# Side-chain replacements in a nanobody against a PTS EIIA type-2 protein

The target, from a PTS EIIA type-2 domain-containing protein of Bacillota: MVTSILDIQHIAFDSSVTTKDEALQFIADFAKEKEIVKSAKTYYKGLKKREQEVTTGFKSSIAIPHCKHKTVKKPALMLVKFTNPIEWESMDHQPVHMTFALAIPEGKNQEHLTLLSTISRALIDETFTKSIIEAATAEELHATIQNKLLAQSD

The starting nanobody (VHH): QVQLQESGGGLVQPGGSLRLSCAASGFSIGFDTMNWVRQAPGEGREWVSSIIWDGSRTYYADSVKGRFTIARDNVKNTLYLLMDSLKSDDTAVYYCARGPLPIPGSADEFISWGQGTQVTVSS

Co-folded model of the target and the binder:
């Protein structure tokens, strides 16, 4: 289940970042601050390497920056909302304001991949993605995501 | 249980065509980005193509762009790869793979893999 990946303390708002590279750096620093990763520098390099393979920009103002890396201590979803629009080469050619940043430990753990699949199902629901973009507080974001994931459960 | 089963491989002459199929069971492909990956003898796995859950976006590696077409049939729960203008460099085992995210994935991110189907392009 995804309930262990939802942590309200992993939600952040930023008003100064303007570029994808700055956003990846912000996410890496946040992950270290929250003890999700051992090293912010190493995680940032992992995020950049994955991003260089193919964009993680999605649509509906959302990107899904992620990487699997040994510096990741535990699986985590970080939500970071950016006031400034960020170019992320998204599917709909629009800028990004929200990241679903995913930290994935190394190892062949099917549970981690299943959690990613569950998040994916939520993101293809445009009513859900509109609600998360419109949410103004961490409490609203957390509740919106938790309600969506519960509604997807049997 | 979740299964992916490829079919449609075989021996074909350069310039020929093949249609690969991937039948999915145990889950609906209608919620997943689906992918084709290939592995030539002695090589690492090479991402070939992706199609997002509703078919609205498709992605291709530069090496196959313009020659291959990925397609999905969510009612039949089946993924396809239509391969035209085949070259000897296309010789590989082709796998379908289920991606966990609604964006194109890299080969180390996929949650389910088929057993593969051999494509051999030779005169």
């Amino acid at each position: 289940m995804v309930t262990s990946i939802l942590d309200i303390q992993h939600i952040a708002f930023d008003s100064s970042v303007t570029t994808k590279d700055e956003a990846l750096q912000f996410i890496a620093d946040f992950a270290k601050e929250k003890e999700i990763v051992k090293s912010a520098k190493t995680y940032y390099k992992g995020l950049k390497k994955r991003e260089q393979e193919v964009t993680t920009g999605f649509k509906s103002s959302i990107a899904i920056p992620h990487c699997k890396h040994k510096t990741v201590k535990k699986p985590a979803l970080m939500l970071v909302k950016f006031t400034n629009p960020i170019e992320w080469e998204s599917m709909d050619h629009q800028p990004v304001h929200m990241t679903f940043a995913l930290a994935i430990p190394e190892g062949k753990n099917q549970e981690h991949l299943t959690l990613l699949s569950t998040i994916s199902r939520a993101l293809i629901d445009e009513t859900f993605t509109k609600s998360i973009i419109e949410a103004a507080t961490a409490e609203e974001l957390h509740a919106t995501i938790q309600n969506k994931l519960l509604a997807q459960s049997d | 249980q979740v299964q992916l089963q490829e079919s449609g491989g075989g021996l074909v002459q350069p310039g020929g065509s093949l249609r690969l199929s991937c039948a999915a069971s145990g889950f609906s492909i209608g919620f997943d980005t689906m992918n084709w990956v290939r592995q030539a003898p002695g090589e690492g796995r090479e991402w070939v193509s992706s199609i997002i859950w509703d078919g609205s976006r498709t992605y291709y590696a530069d090496s196959v762009k313009g020659r291959f077409t990925i397609a999905r049939d969510n009612v039949k729960n089946t993924l396809y790869l239509l391969m035209d203008s085949l070259k000897s460099d296309d010789t590989a085992v082709y796998y379908c793979a289920r991606g966990p995210l609604p964006i194109p994935g890299s080969a180390d991110e996929f949650i389910s893999w088929g057993q593969g189907t051999q494509v051999t392009v030779s005169s």

The site combines hydrophobic target residues, including Phe58, Ile64, Met91 and Leu116, with a polar patch of Arg50, Glu53 and His66. The binder approaches mainly through its CDR3 and CDR2 loops. Numbering is sequential along each chain, not an antibody scheme.

Every structure and binding outcome here comes from prediction, not measurement. Each candidate makes a replacement in the binder and is compared with the reference, the best design so far.

## P104L

Binder Pro104, in CDR3, rests against target Val54, and its backbone hydrogen-bonds to target Arg50. Predicted affinity following P104L turns out lower. The variant cannot be placed reliably on the target, perhaps because the loop needs proline's rigidity here.

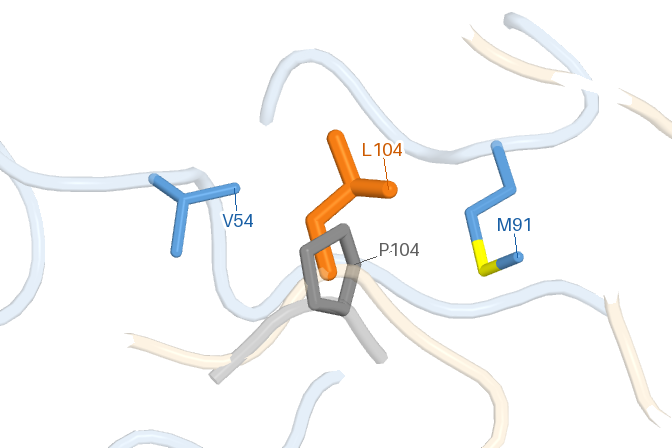
P104L, with the old side chain gray, the new one orange, and target Val54 and Met91 blue. Throughout, dashed lines are the polar contacts of just the one model drawn; the discussion ignores those that don't recur across predictions.

## P100L

Earlier in CDR3, Pro100 touches target Leu116 and bonds through its backbone to target Ser120. The P100L variant is predicted to keep the affinity of the reference and is not adopted. Leucine preserves these contacts and adds target Leu113 and Ser117, while the backbone bond from binder Asp108 to target Lys68 disappears.

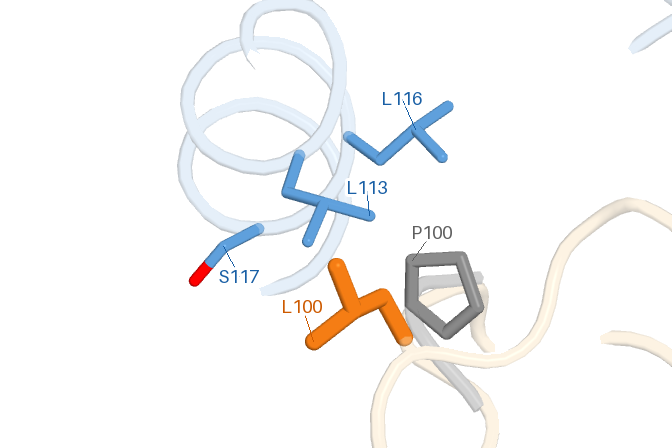
P100L beside target Leu113, Leu116 and Ser117.

## W53V

In CDR2, Trp53 lies against target Phe58, Lys59 and Ile124. In terms of modelled binding, W53V is neither a gain nor a loss, so the reference stands. Valine makes no lasting target contact, and binder Asp108 again loses its backbone bond. The large ring apparently contributes little on balance.

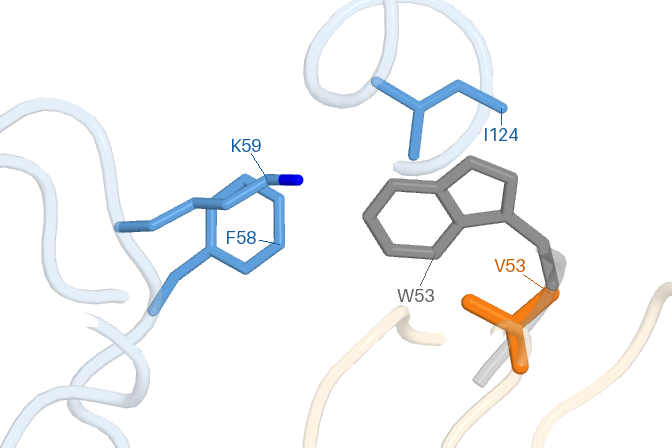
W53V with target Phe58, Lys59 and Ile124.

## I52V

The neighbouring binder residue, Ile52, contacts target Met91. With I52V, the binder is expected to bind more tightly, and this candidate becomes the reference. Valine still meets Met91, and binder Leu101 now reaches target Leu116. A side chain shorter by one carbon may let the surfaces settle together.

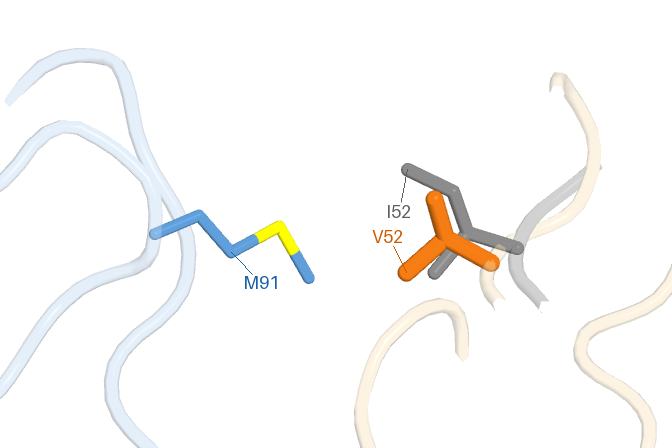
I52V next to target Met91.

## I103K

Ile103 of CDR3 sits among target Thr56, Phe58, Ile64 and Met91. The affinity prediction for I103K is a steep decline from the reference. No dependable bound arrangement emerges, plausibly because burying a charge in these largely nonpolar surroundings is costly.

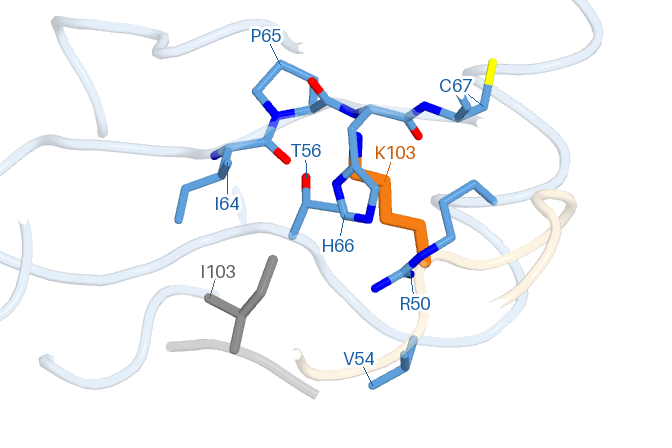
I103K laid onto the earlier design's pose, with target residues including Thr56, Ile64 and His66.

## P100I

Binder Pro100 still contacts target Leu116 and Ser120. P100I leaves computed binding unchanged, and proline stays. Isoleucine retains the packing and the backbone bond and adds target Leu113. As with leucine, extra hydrophobic contact here brings no evident benefit.

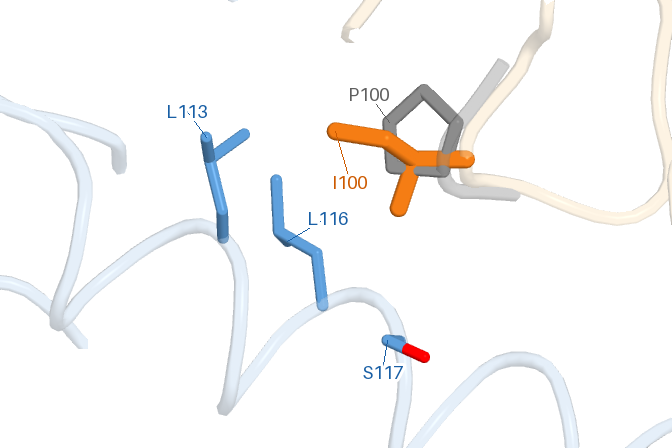
P100I beside target Leu113, Leu116 and Ser117.

## F110M

Phe110 of CDR3 only grazes target Leu113. Predicted affinity following F110M turns out higher, so the reference becomes I52V+F110M. Methionine has no persistent contact with the target, and the contacts do not explain the gain.

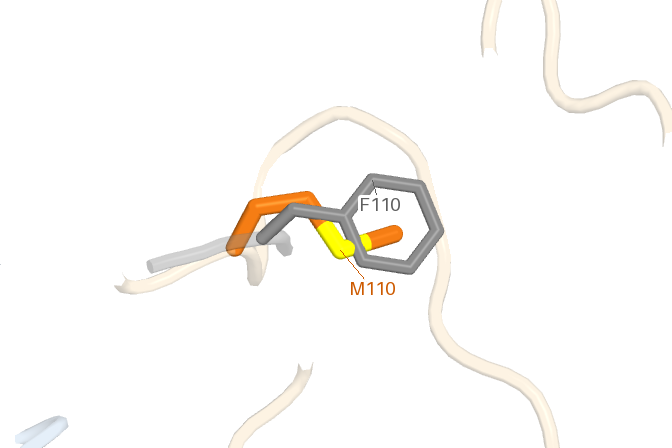
F110M, with no target residue near enough to draw.

## I111M

Next along CDR3, Ile111 leans on target Leu113. The I111M variant is expected to match the reference in affinity and is not carried forward. Methionine touches target Ser117 instead, apparently an even exchange.

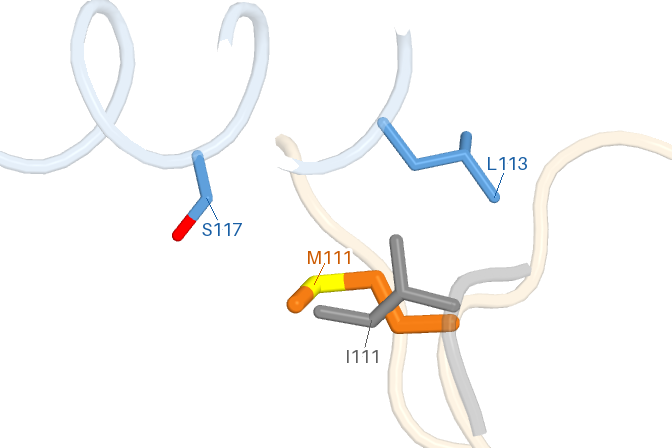
I111M with target Leu113 and Ser117.

## F31Y

In the reference, Phe31 of CDR1 just brushes target Ile124. For predicted binding, F31Y is neither a step forward nor a step back, and phenylalanine remains. Tyrosine makes the same faint contact, so its hydroxyl probably has little to engage.

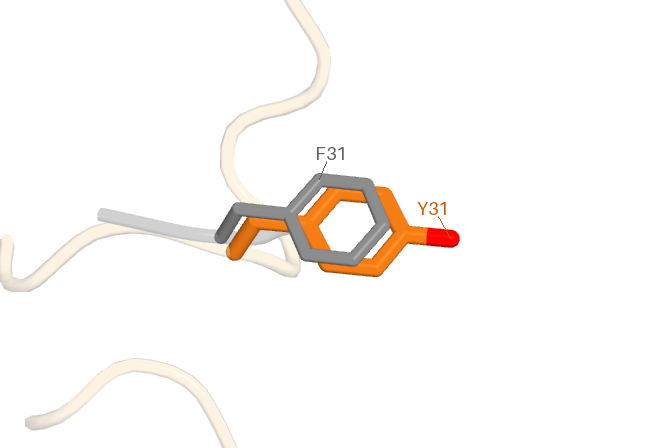
F31Y, with no target residue within drawing distance.

## P102M

Pro102 of CDR3 nestles among target Phe58, Ile64, Ser120, Leu123 and Ile124. With P102M, the binder is expected to bind less tightly. Methionine keeps only Ile124 from this group, and the contacts of binder Trp53 and Arg57 shift. The compact ring likely fits this surface better than a long, flexible chain.

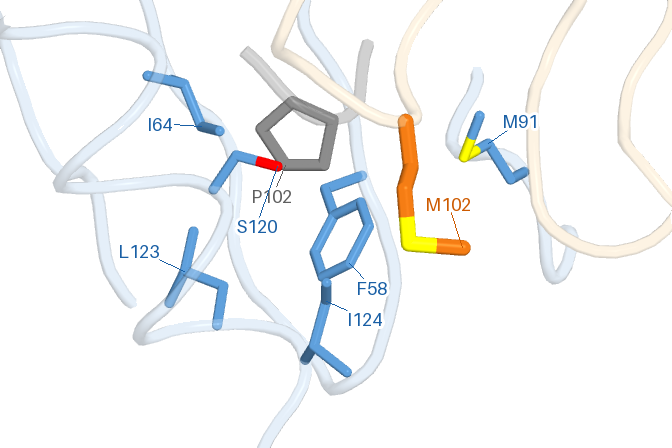
P102M amid target Phe58, Ile64, Met91, Ser120, Leu123 and Ile124.

## D108F

Asp108 of CDR3 hydrogen-bonds through its backbone to target Lys68. Computed affinity for D108F shows a large drop from the reference, with no trustworthy pose. Earlier candidates lose that backbone bond without a net penalty, so the side chain is the likelier cause: aspartate may support the loop's shape or complement the lysine's charge.

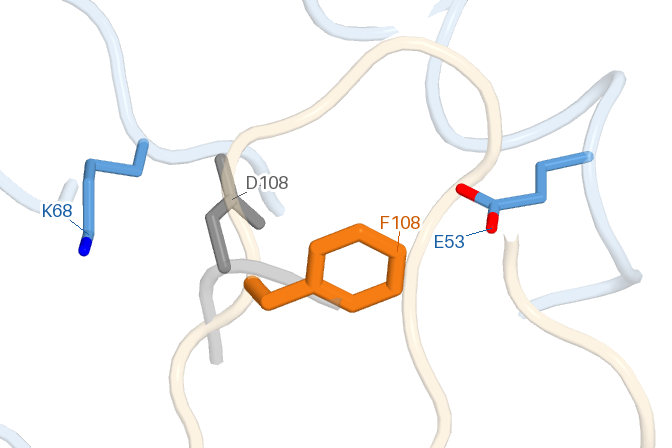
D108F laid onto the earlier design's pose, near target Glu53 and Lys68.

## D108I

The same binder aspartate, with its backbone bond to target Lys68, now becomes isoleucine. D108I greatly weakens predicted binding. Again the complex is uncertain. Since aromatic and aliphatic replacements fare alike, the position seems to need something small, polar or acidic.

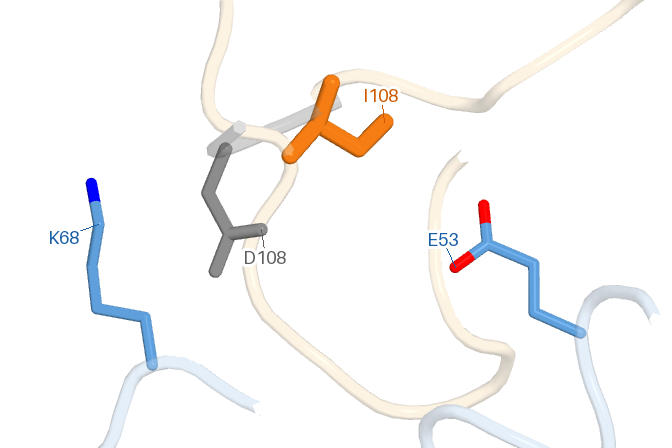
D108I superimposed on the earlier design's pose, near target Glu53 and Lys68.

## E109Q

Glu109 of CDR3 forms a salt bridge with target Arg50 and a hydrogen bond with target His66, lying against both. Modelled affinity following E109Q turns out far lower, and no convincing placement is found. Glutamine is nearly the same size but neutral, which points to the negative charge as the important feature.

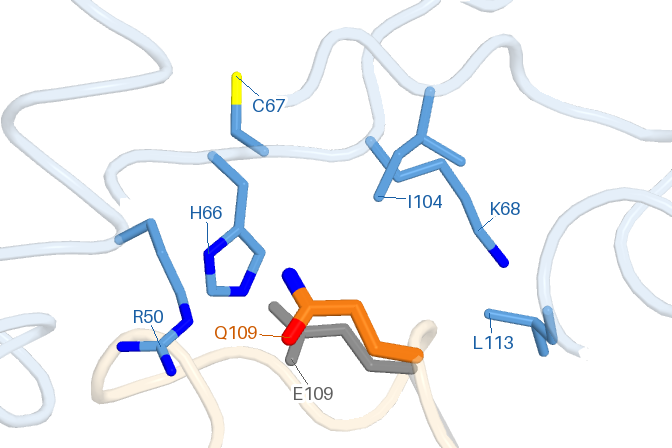
E109Q laid onto the earlier design's pose, with target residues including Arg50, His66 and Lys68.

## W53P

In the current reference, binder Trp53 contacts target Phe58 and Ile124. The W53P variant is predicted to gain a great deal of affinity, making I52V+W53P+F110M the reference.

Proline itself only skims target Met91, but its neighbourhood rearranges. Binder Arg57 trades its bond to the target's Met91 backbone for bonds to the Ser90 backbone and His93, and also meets target Glu89. Binder Leu101 leaves target His66 and Leu102. Valine at position 53 is neutral, albeit in an earlier background, so removing bulk may not be enough. Proline plausibly reshapes CDR2 and positions Arg57 better.

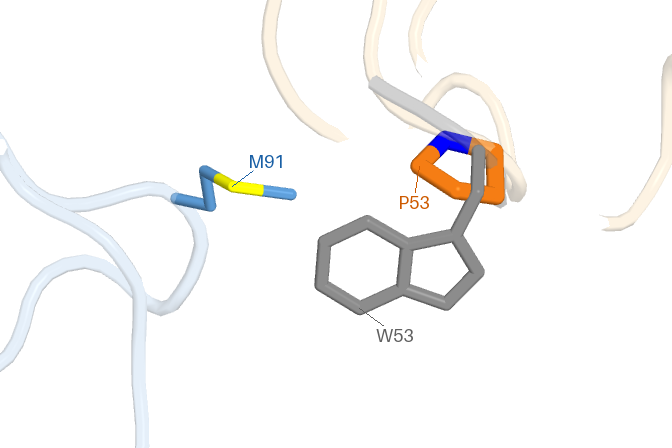
W53P near target Met91, with the old binder laid onto the new pose.

## V52M

Binder Val52 sits against target Met91. In terms of predicted binding, V52M is a long step backward. Methionine keeps that contact, but binder Arg57 loses its packing against target Glu89 and His93 and bonds to the Met91 backbone again. Binder Tyr59 also loses its bond to the Glu89 backbone. The longer side chain probably crowds this network, consistent with valine outperforming isoleucine.

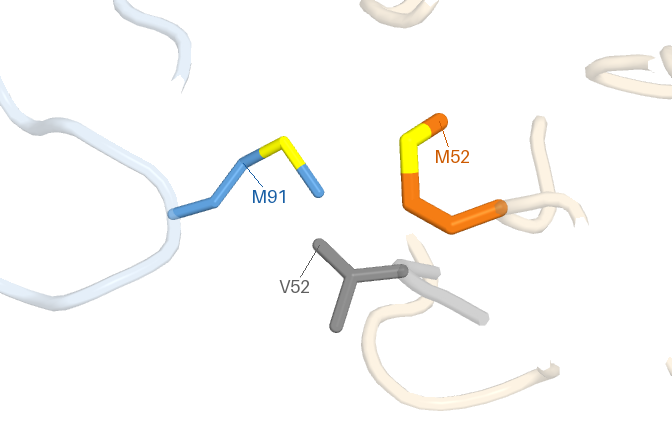
V52M next to target Met91.

## Y59L

Tyr59 of CDR2 covers target Val54 and Thr55 and hydrogen-bonds to the backbone of target Glu89 and Met91. With Y59L, the binder is expected to bind much less tightly. Leucine retains only Val54, and binder Arg57 stops packing against Glu89 and Met91. Both ring and hydroxyl may matter, though this replacement cannot separate them.

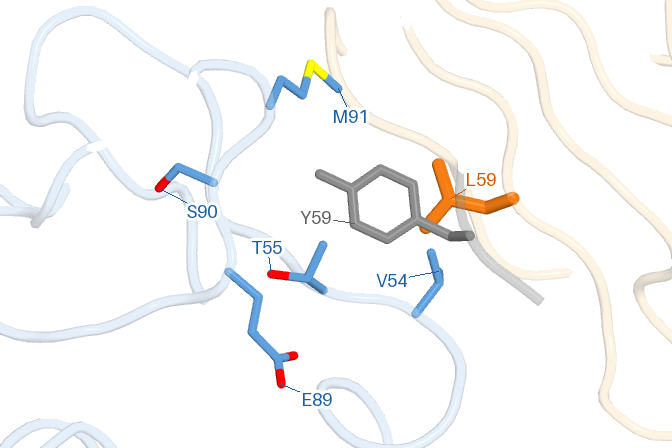
Y59L with target Val54, Thr55, Glu89, Ser90 and Met91.

## S106Y

Ser106 of CDR3 touches target Arg50 and hydrogen-bonds to target Glu53. The affinity prediction for S106Y is a sharp fall from the reference. No reliable complex results, and the likely reason is that tyrosine is too bulky to put its hydroxyl where serine does.

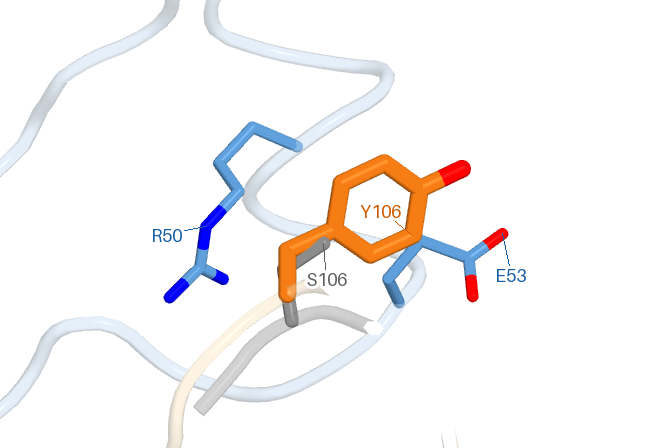
S106Y beside target Arg50 and Glu53.

## I52V+W53P+F110M and what the target wants

The best design overall is I52V+W53P+F110M. It has a confidently modelled interface and is predicted to bind far better than the start.

Its sequence: QVQLQESGGGLVQPGGSLRLSCAASGFSIGFDTMNWVRQAPGEGREWVSSIVPDGSRTYYADSVKGRFTIARDNVKNTLYLLMDSLKSDDTAVYYCARGPLPIPGSADEMISWGQGTQVTVSS

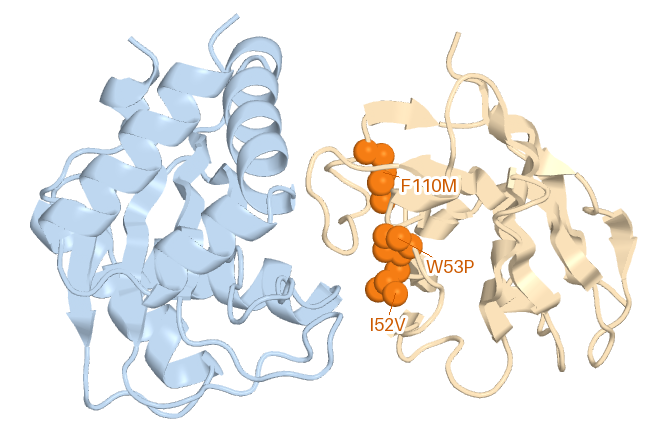
The whole final complex, with the target pale blue, the binder pale orange, and side chains that differ from the start as orange spheres.

In the binder's CDR3, the predictions favor a compact, nonpolar Pro102, Ile103 and Pro104 against target Val54, Phe58, Ile64 and Ile124. For the polar patch, they favor a small hydrogen-bond donor at binder position 106, facing target Glu53, and a negative charge at 109, facing target Arg50 and His66, with aspartate retained at 108.

In CDR2, they favor a small valine at 52 and proline at 53, with Arg57 and Tyr59 bonding to the target loop from Glu89 to His93. Methionine is preferred to phenylalanine at binder position 110 for reasons that remain unclear, while positions 31, 100 and 111 tolerate the replacements tried without benefit.

The binder changes to avoid, on these predictions, are charge at 103, loss of proline at 102 or 104, added bulk at 52 or 106, hydrophobic residues at 108, neutralizing Glu109, and giving up the ring and hydroxyl of Tyr59.